The target is a DUF1289 domain-containing protein from Marinomonas.

Target sequence: MSETHKTDPNIKSPCIRQCCLDDDEICVGCYRTMKEIMVWQQSDQSEKLAILANCSIRKKKHDFLHP

Starting binder: SPDNEELRRELREAKKTFEDDLEEAREAAKKVGDGYEDIVEDISMLFNALAKKLEKALDKGDLKKARKLLKKFKENNKEFKNFLKILKKKKKKH

Folding the sequences together gives this model.
């Protein structure tokens, strides 16, 4: 049976199924914290965009430190 | 070291708390659908990754890192309990 229902059809989760944590509890696959992952599905569009903005900042920091 | 063994005991207790809650979360996620089964399994992978980092710190005798990681593990357990409560309140429509 298909589980295709979504609470926010316009914004997809950034998960890439590479679920490891760095020392700051940031997932190295998607750059979310565990709390952000836990609240994602129930978050509205504004909250999801805020999470993605945090992920972008964390990714840029990671790429700067590990060129 | 007695501190190392105490932290290993605390880790075992924290892991059991998570594993008990995880079984409930898997059952609830099945009932809700909407992608929650995948989310629950991703969270499980992240908890396992944190536990492995903690075990390695304990194996190296790095008690400062082990205490930091254990505190984070316990905080994540509290957040997971909140997630489980929300998930259990959801009902499949129709």
């Amino acid at each position: 049976m298909s589980e295709t229902h979504k609470t926010d059809p316009n914004i997809k989760s950034p998960c890439i199924r590479q679920c490891c944590l760095d020392d700051d509890e940031i997932c190295v696959g998607c750059y979310r914290t565990m709390k952000e992952i836990m609240v994602w599905q129930q978050s509205d569009q504004s909250e999801k965009l805020a999470i993605l903005a945090n992920c972008s900042i964390r990714k840029k920091k990671h790429d700067f430190l590990h060129p | 070291s007695p501190d190392n063994e105490e932290l290993r005991r605390e880790l075992r207790e924290a892991k059991k708390t998570f594993e008990d809650d995880l079984e409930e979360a898997r059952e609830a996620a099945k009932k809700v659908g909407d992608g929650y089964e995948d989310i629950v399994e991703d969270i499980s992978m992240l908890f396992n990754a944190l536990a492995k980092k903690l075990e390695k710190a304990l194996d190296k005798g790095d008690l400062k890192k082990a205490r930091k990681l254990l505190k984070k593990f316990k905080e994540n357990n509290k957040e997971f309990k909140n997630f489980l409560k929300i998930l259990k309140k959801k009902k499949k429509k129709h």

All structures and effects described here come from computation, not from experiment.

What happens if we make Y36G and I43L in the starting binder, our first baseline? Both sit in helix 2, where Y36 rests against target Q41 and I43 against target M38.

Prediction: The mutant binds more weakly, and the model cannot place it reliably. Glycine may loosen the helix, or leucine may fit poorly, but we cannot separate the two.

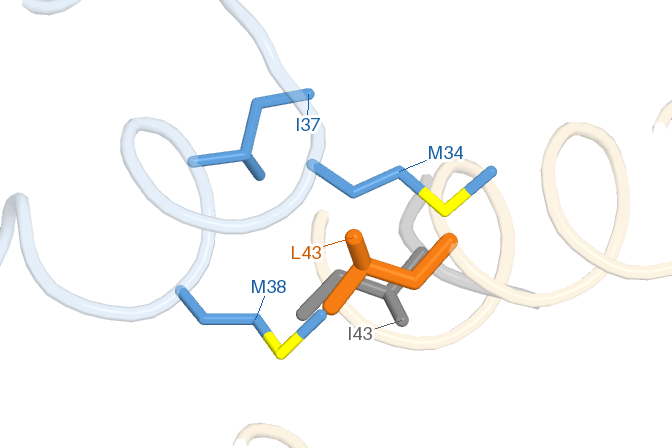
Binder edit I43L near target M34, I37 and M38, with the old side chain gray, the new one orange and the target blue. Here and below, any dashes link polar atoms that lie close in one sampled model; the text goes by what most predictions agree on, which may be fewer bonds.

How about D42H, A49L and K65N? In helix 2, D42 touches target C19 and forms a salt bridge with R17, while A49 only grazes target C19, C20 and L21. K65, in helix 3, pairs with target D23.

Prediction: The score is about level, so the baseline stays. H42 meets target C19 and I37, and L49 covers C20 and L21, but both salt bridges go, as does one from binder K53 to target D23. Added packing may offset the lost charge pairs.

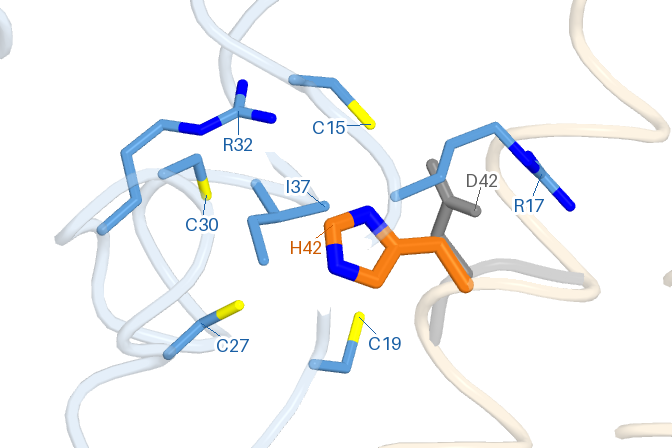
D42H among target C15, R17, C19, R32 and I37.

What do we expect from I39S and E79D? I39 in helix 2 leans on target Q41, and E79 in helix 3 on target K35.

Prediction: The modelled interface improves, and both edits enter the baseline. S39 and the backbone of binder G35 hydrogen-bond to target Q41. D79 forms a salt bridge with target K35 and touches M38, while binder D42 gains target R32 and I37. The shorter side chains may let the helices settle closer.

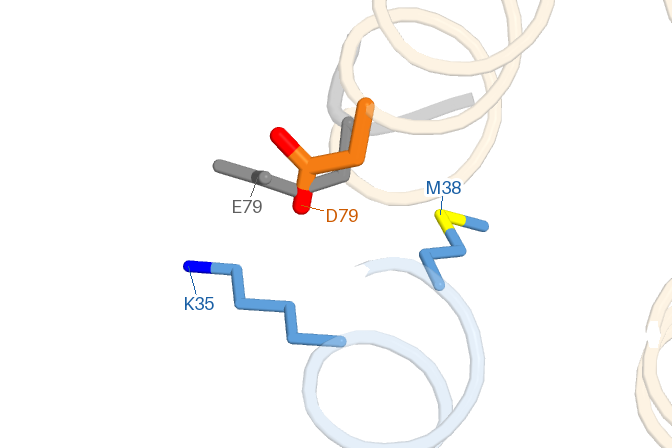
E79D beside target K35 and M38.

Where do Y36N, I43P, F47W and L69S take us? Y36 contacts target Q41, I43 the target's helical patch of M34, I37 and M38, and F47 target M34. L69, in helix 3, brushes target E25.

Prediction: This mutant scores far below the baseline, with no dependable binding pose. Proline is the leading suspect because it disrupts helices, though bulky tryptophan could contribute.

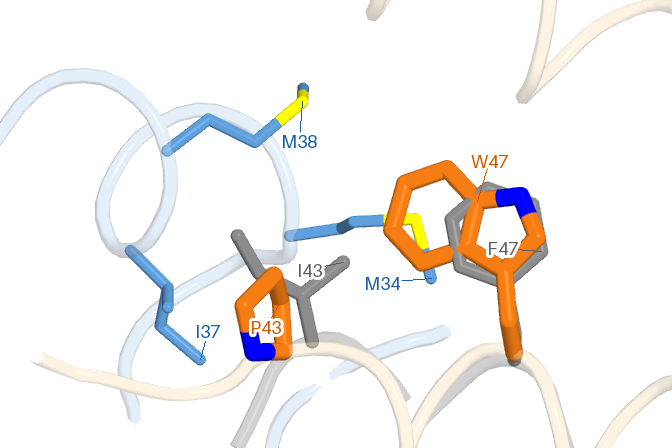
I43P and F47W near target M34, I37 and M38.

Suppose we make I43V and A49D? I43 lies on that same patch, and A49 now touches target L21.

Prediction: Binding is essentially unchanged, and neither edit is kept. V43 retains all three partners, suggesting that a smaller branched side chain suffices. D49 touches target C20 and hydrogen-bonds to the L21 backbone, perhaps balancing contacts lost by binder D42 and K53.

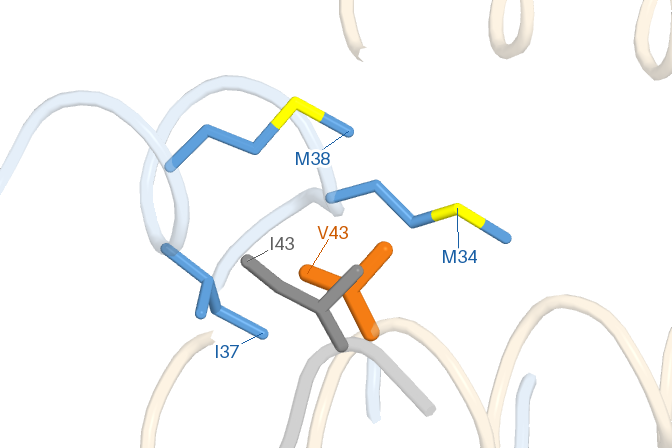
I43V against target M34, I37 and M38.

What follows from D34T, S39V, L46D and F83W? Binder D34, in a loop, skims target Q41, to which S39 hydrogen-bonds. L46 in helix 2 nestles among target C19, L21, C27 and M34, and F83 in helix 3 meets target M38.

Prediction: The modelled interface deteriorates sharply, and no trustworthy pose emerges. Burying aspartate in the nonpolar site of L46 is probably costly, although valine also removes the hydroxyl of S39.

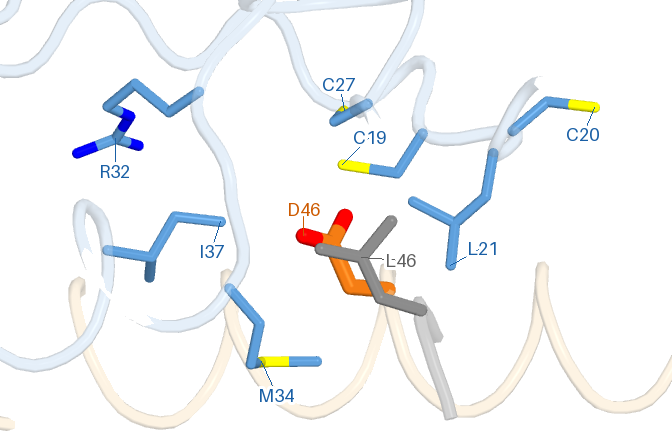
L46D among target C19, L21, C27 and M34.

And K65N with F80R? K65 has no stable partner in this baseline, while F80, also in helix 3, lies against target M38.

Prediction: The mutant binds more weakly, and its placement is uncertain. K65N appeared earlier in a neutral mutant, so suspicion falls on F80R, which puts a charge beside a nonpolar methionine.

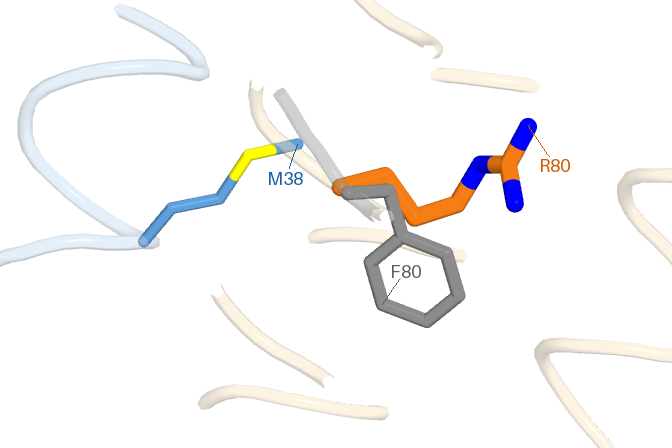
F80R near target M38.

What would Y36W and F73L do? Y36 touches target Q41, and F73 in helix 3 makes no lasting target contact.

Prediction: The score hardly moves, so the baseline stands. W36 still touches target Q41, L73 remains unengaged, and binder F47 loses target M34. A larger ring at 36 seems to add little.

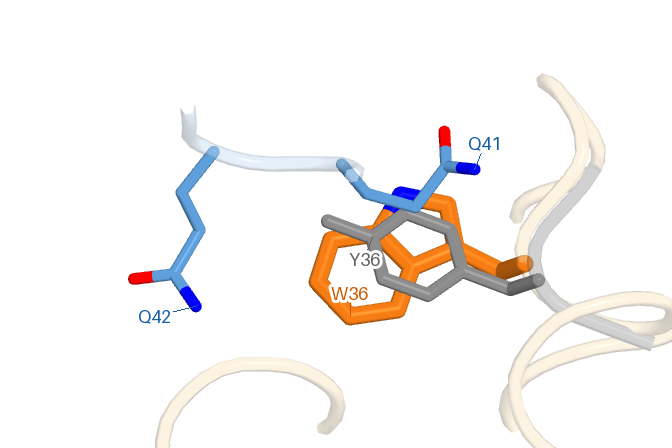
Y36W beside target Q41 and Q42.

How do D42M, F47M, A49Q and L69K fare together? D42 touches target C15, C19 and I37 and pairs with R32. F47 meets target M34, A49 meets L21, and L69 barely reaches E25.

Prediction: This mutant binds more tightly and becomes the baseline. M42 gives up the salt bridge but fits among target C15, C19, C30 and I37, while M47 keeps M34. Q49 hydrogen-bonds to the backbone of target C19 and L21, and K69 pairs with E25. Nonpolar packing and polar anchoring plausibly both help, though no edit is isolated.

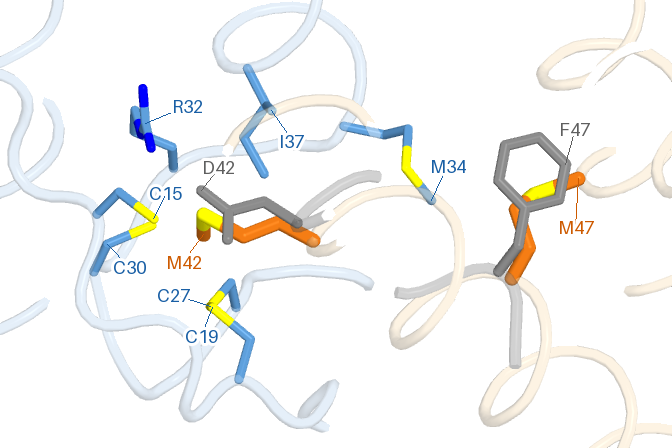
D42M and F47M near target C15, C19, C30, M34 and I37.

What about K65R and N76V in helix 3? K65 still lacks a steady partner, and N76 sits against target M34.

Prediction: The modelled interface improves, and we carry both forward. R65 forms a salt bridge with target D23, as does binder K53, and binder L50 meets target L21. V76 keeps target M34. Arginine's reach may suit the acidic loop, and valine the nonpolar methionine.

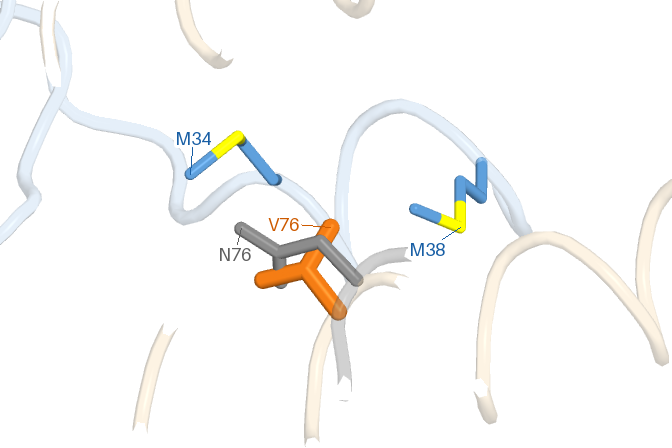
N76V beside target M34 and M38.

Now consider S39N, M42I, Q49L and V76I: which way does the score go? S39 hydrogen-bonds to target Q41 and the I37 backbone, and M42 covers target C15, C19 and I37. Q49 holds the backbone of target C19 and L21, and V76 touches M34.

Prediction: It falls far below the baseline. N39 bonds to the backbone of target I37 and M38, and I76 keeps M34, but I42 loses C19 and L49 scarcely touches the loop. Binder L46, L50 and K53 also shed contacts, suggesting a looser grip on the target's loop.

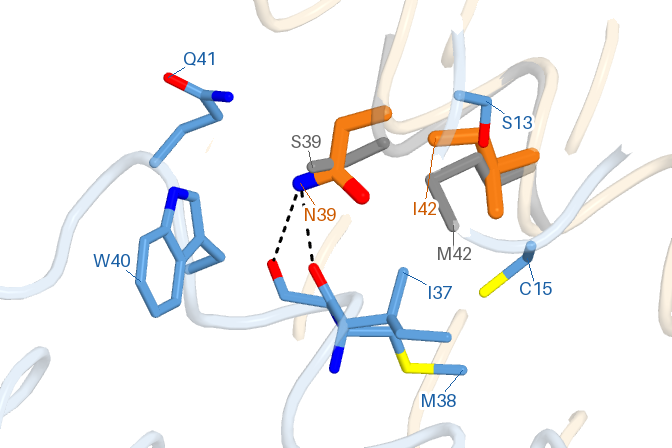
M42I and S39N near target C15, I37, M38 and Q41, with the old binder laid onto the new pose.

What if we make M47E, K53E and K69V? M47 lies on target M34. K53 in helix 2 touches target L21 and pairs with D23, while K69 pairs with target E25 and bonds to the D23 backbone.

Prediction: The mutant binds much more weakly. E47 barely reaches target M34, E53 and V69 disengage, and binder R65 loses target D23. Binder K72 picks up target E25, but that apparently cannot make up for trading positive charges for negative ones near an acidic loop.

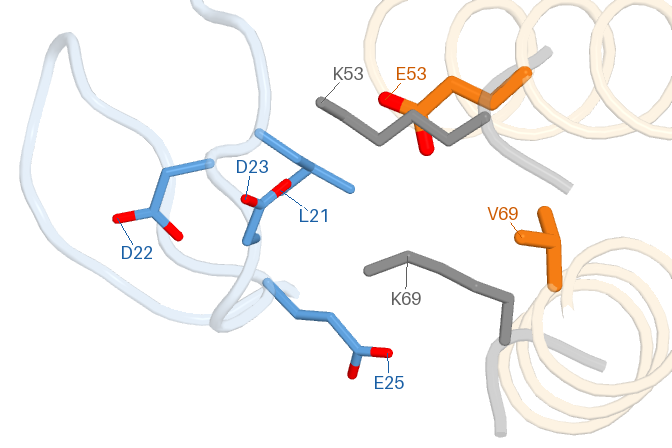
K53E and K69V near target L21, D22, D23 and E25.

How does the pair K69A and F80Y compare? K69 holds target D23 and E25, and F80 contacts target M38.

Prediction: The modelled interface deteriorates. Y80 keeps target M38, but A69 has no steady partner, and binder K53 and R65 both release target D23. K69 may help hold this whole charged cluster together, though the tyrosine could share the blame.

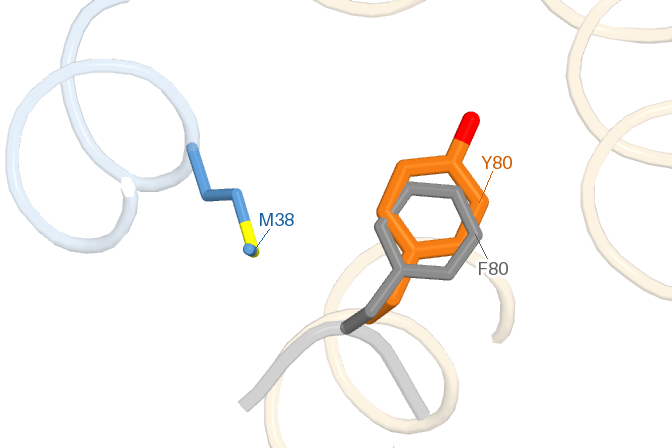
F80Y beside target M38.

What comes of Q49F, R65E and K72E? Q49 bonds to the backbone of target C19 and L21, R65 pairs with target D23, and K72 in helix 3 rests on target E25.

Prediction: The mutant scores below the baseline. F49 touches target C20 without those hydrogen bonds, E65 disengages, and E72 sits close to the like-charged target E25. Lost bonds and repulsion probably add up.

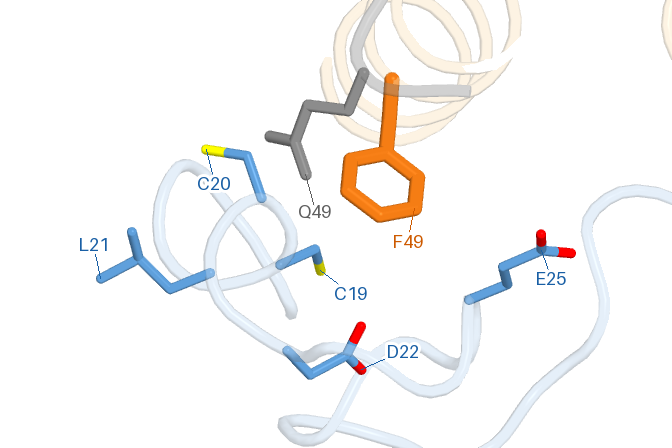
Q49F near target C19, C20 and L21.

And Q49M with R65K? Besides its backbone bonds, Q49 lies against target C20 and L21, while R65 again starts out paired with target D23.

Prediction: Binding is weaker. M49 covers target C19, C20 and L21 but cannot replace the amide's hydrogen bonds, and K65 finds no stable partner. Similar size or charge is apparently not enough in at least one of these places.

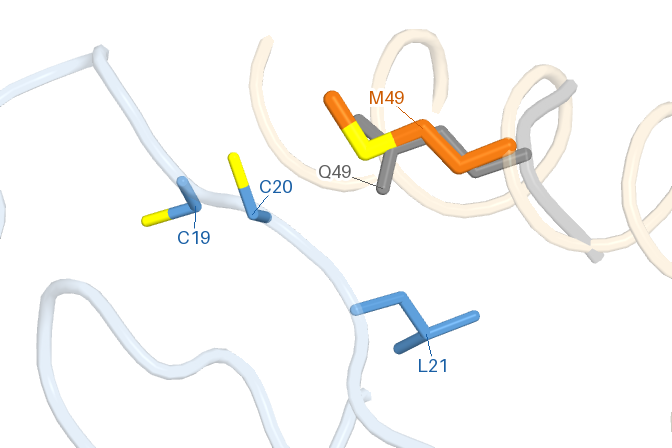
Q49M against target C19, C20 and L21.

What should D34E, M45R and L50E give? Binder D34 grazes target Q41. In helix 2, M45 skims target R17 and C19, and L50 lies on target L21.

Prediction: The modelled interface deteriorates. E34 stays marginal, R45 approaches the positive target R17, and E50 sets a charge against target L21. Both mismatches could explain why binder S39, L46 and Q49 each lose a contact.

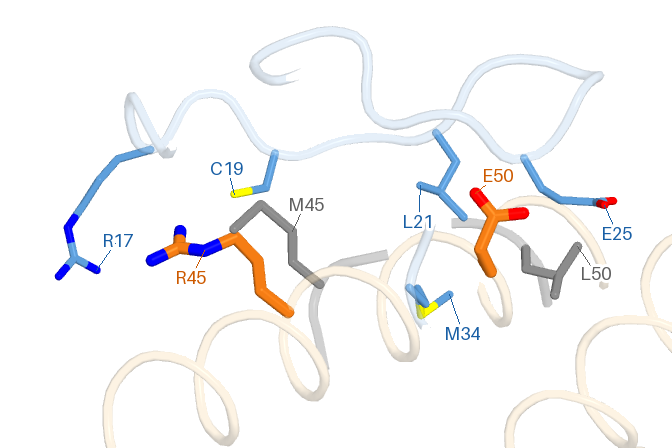
L50E and M45R near target R17, C19, L21 and E25.

How do Y36N, I43V and K68R turn out? Y36 touches target Q41, I43 covers target M34, I37 and M38, and K68 in helix 3 has no steady partner.

Prediction: The mutant binds more tightly, and all three edits are kept. N36 retains target Q41 and adds a hydrogen bond to Q42, V43 keeps I37 and M38, and R68 stays free. Binder K69 gains a salt bridge to target D23 as K53 loses one, and binder G35 and S39 lose their bonds to target Q41. The new bond from N36 may help, but these mixed exchanges do not clearly explain the gain.

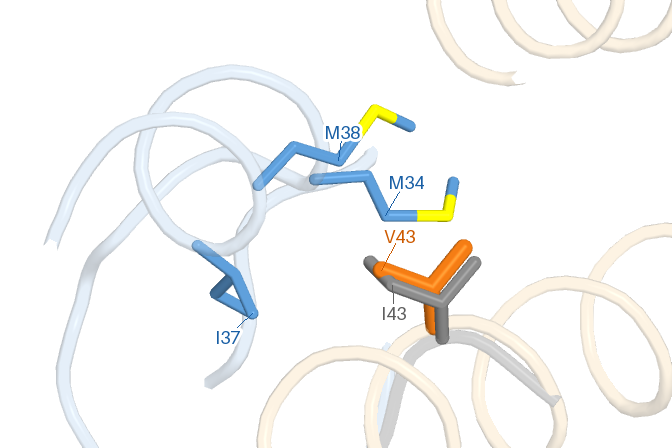
I43V beside target M34, I37 and M38.

This mutant is the best overall. It carries Y36N, I39S, D42M, I43V, F47M, A49Q, K65R, K68R, L69K, N76V and E79D, has a confidently modelled interface, and is predicted to bind far more tightly than the starting design.

Final binder: SPDNEELRRELREAKKTFEDDLEEAREAAKKVGDGNEDSVEMVSMLMNQLAKKLEKALDKGDLKRARRKLKKFKEVNKDFKNFLKILKKKKKKH

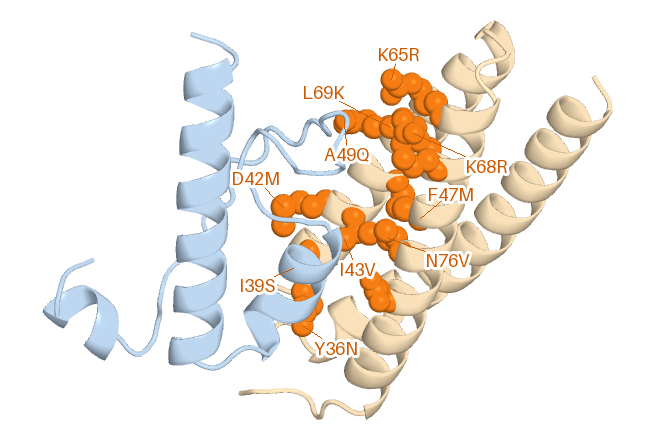
The final complex, with the target pale blue, the binder pale orange and the changed side chains as orange spheres.

So what does this target want? The predictions favor a nonpolar center, with binder M42, L46 and L50 against the target's cysteine-rich loop and L21, and binder V43, M47, V76, F80 and F83 over target M34, I37 and M38.

Around that center they favor matched polar groups: glutamine at binder 49 for the loop backbone, serine at 39 for the target I37 backbone, and asparagine at 36 for target Q42. Positive side chains at binder 53, 65, 69 and 72, notably R65 and K69, suit the region around target D23 and E25, while acidic binder D38 and D79 face target R17 and K35.

They disfavor glycine or proline in helix 2, charges at binder 46, 47, 50 or 80, acids facing the acidic loop, arginine beside target R17, and nonpolar replacements for Q49. Since every mutant combines edits, these position-by-position preferences remain inferences.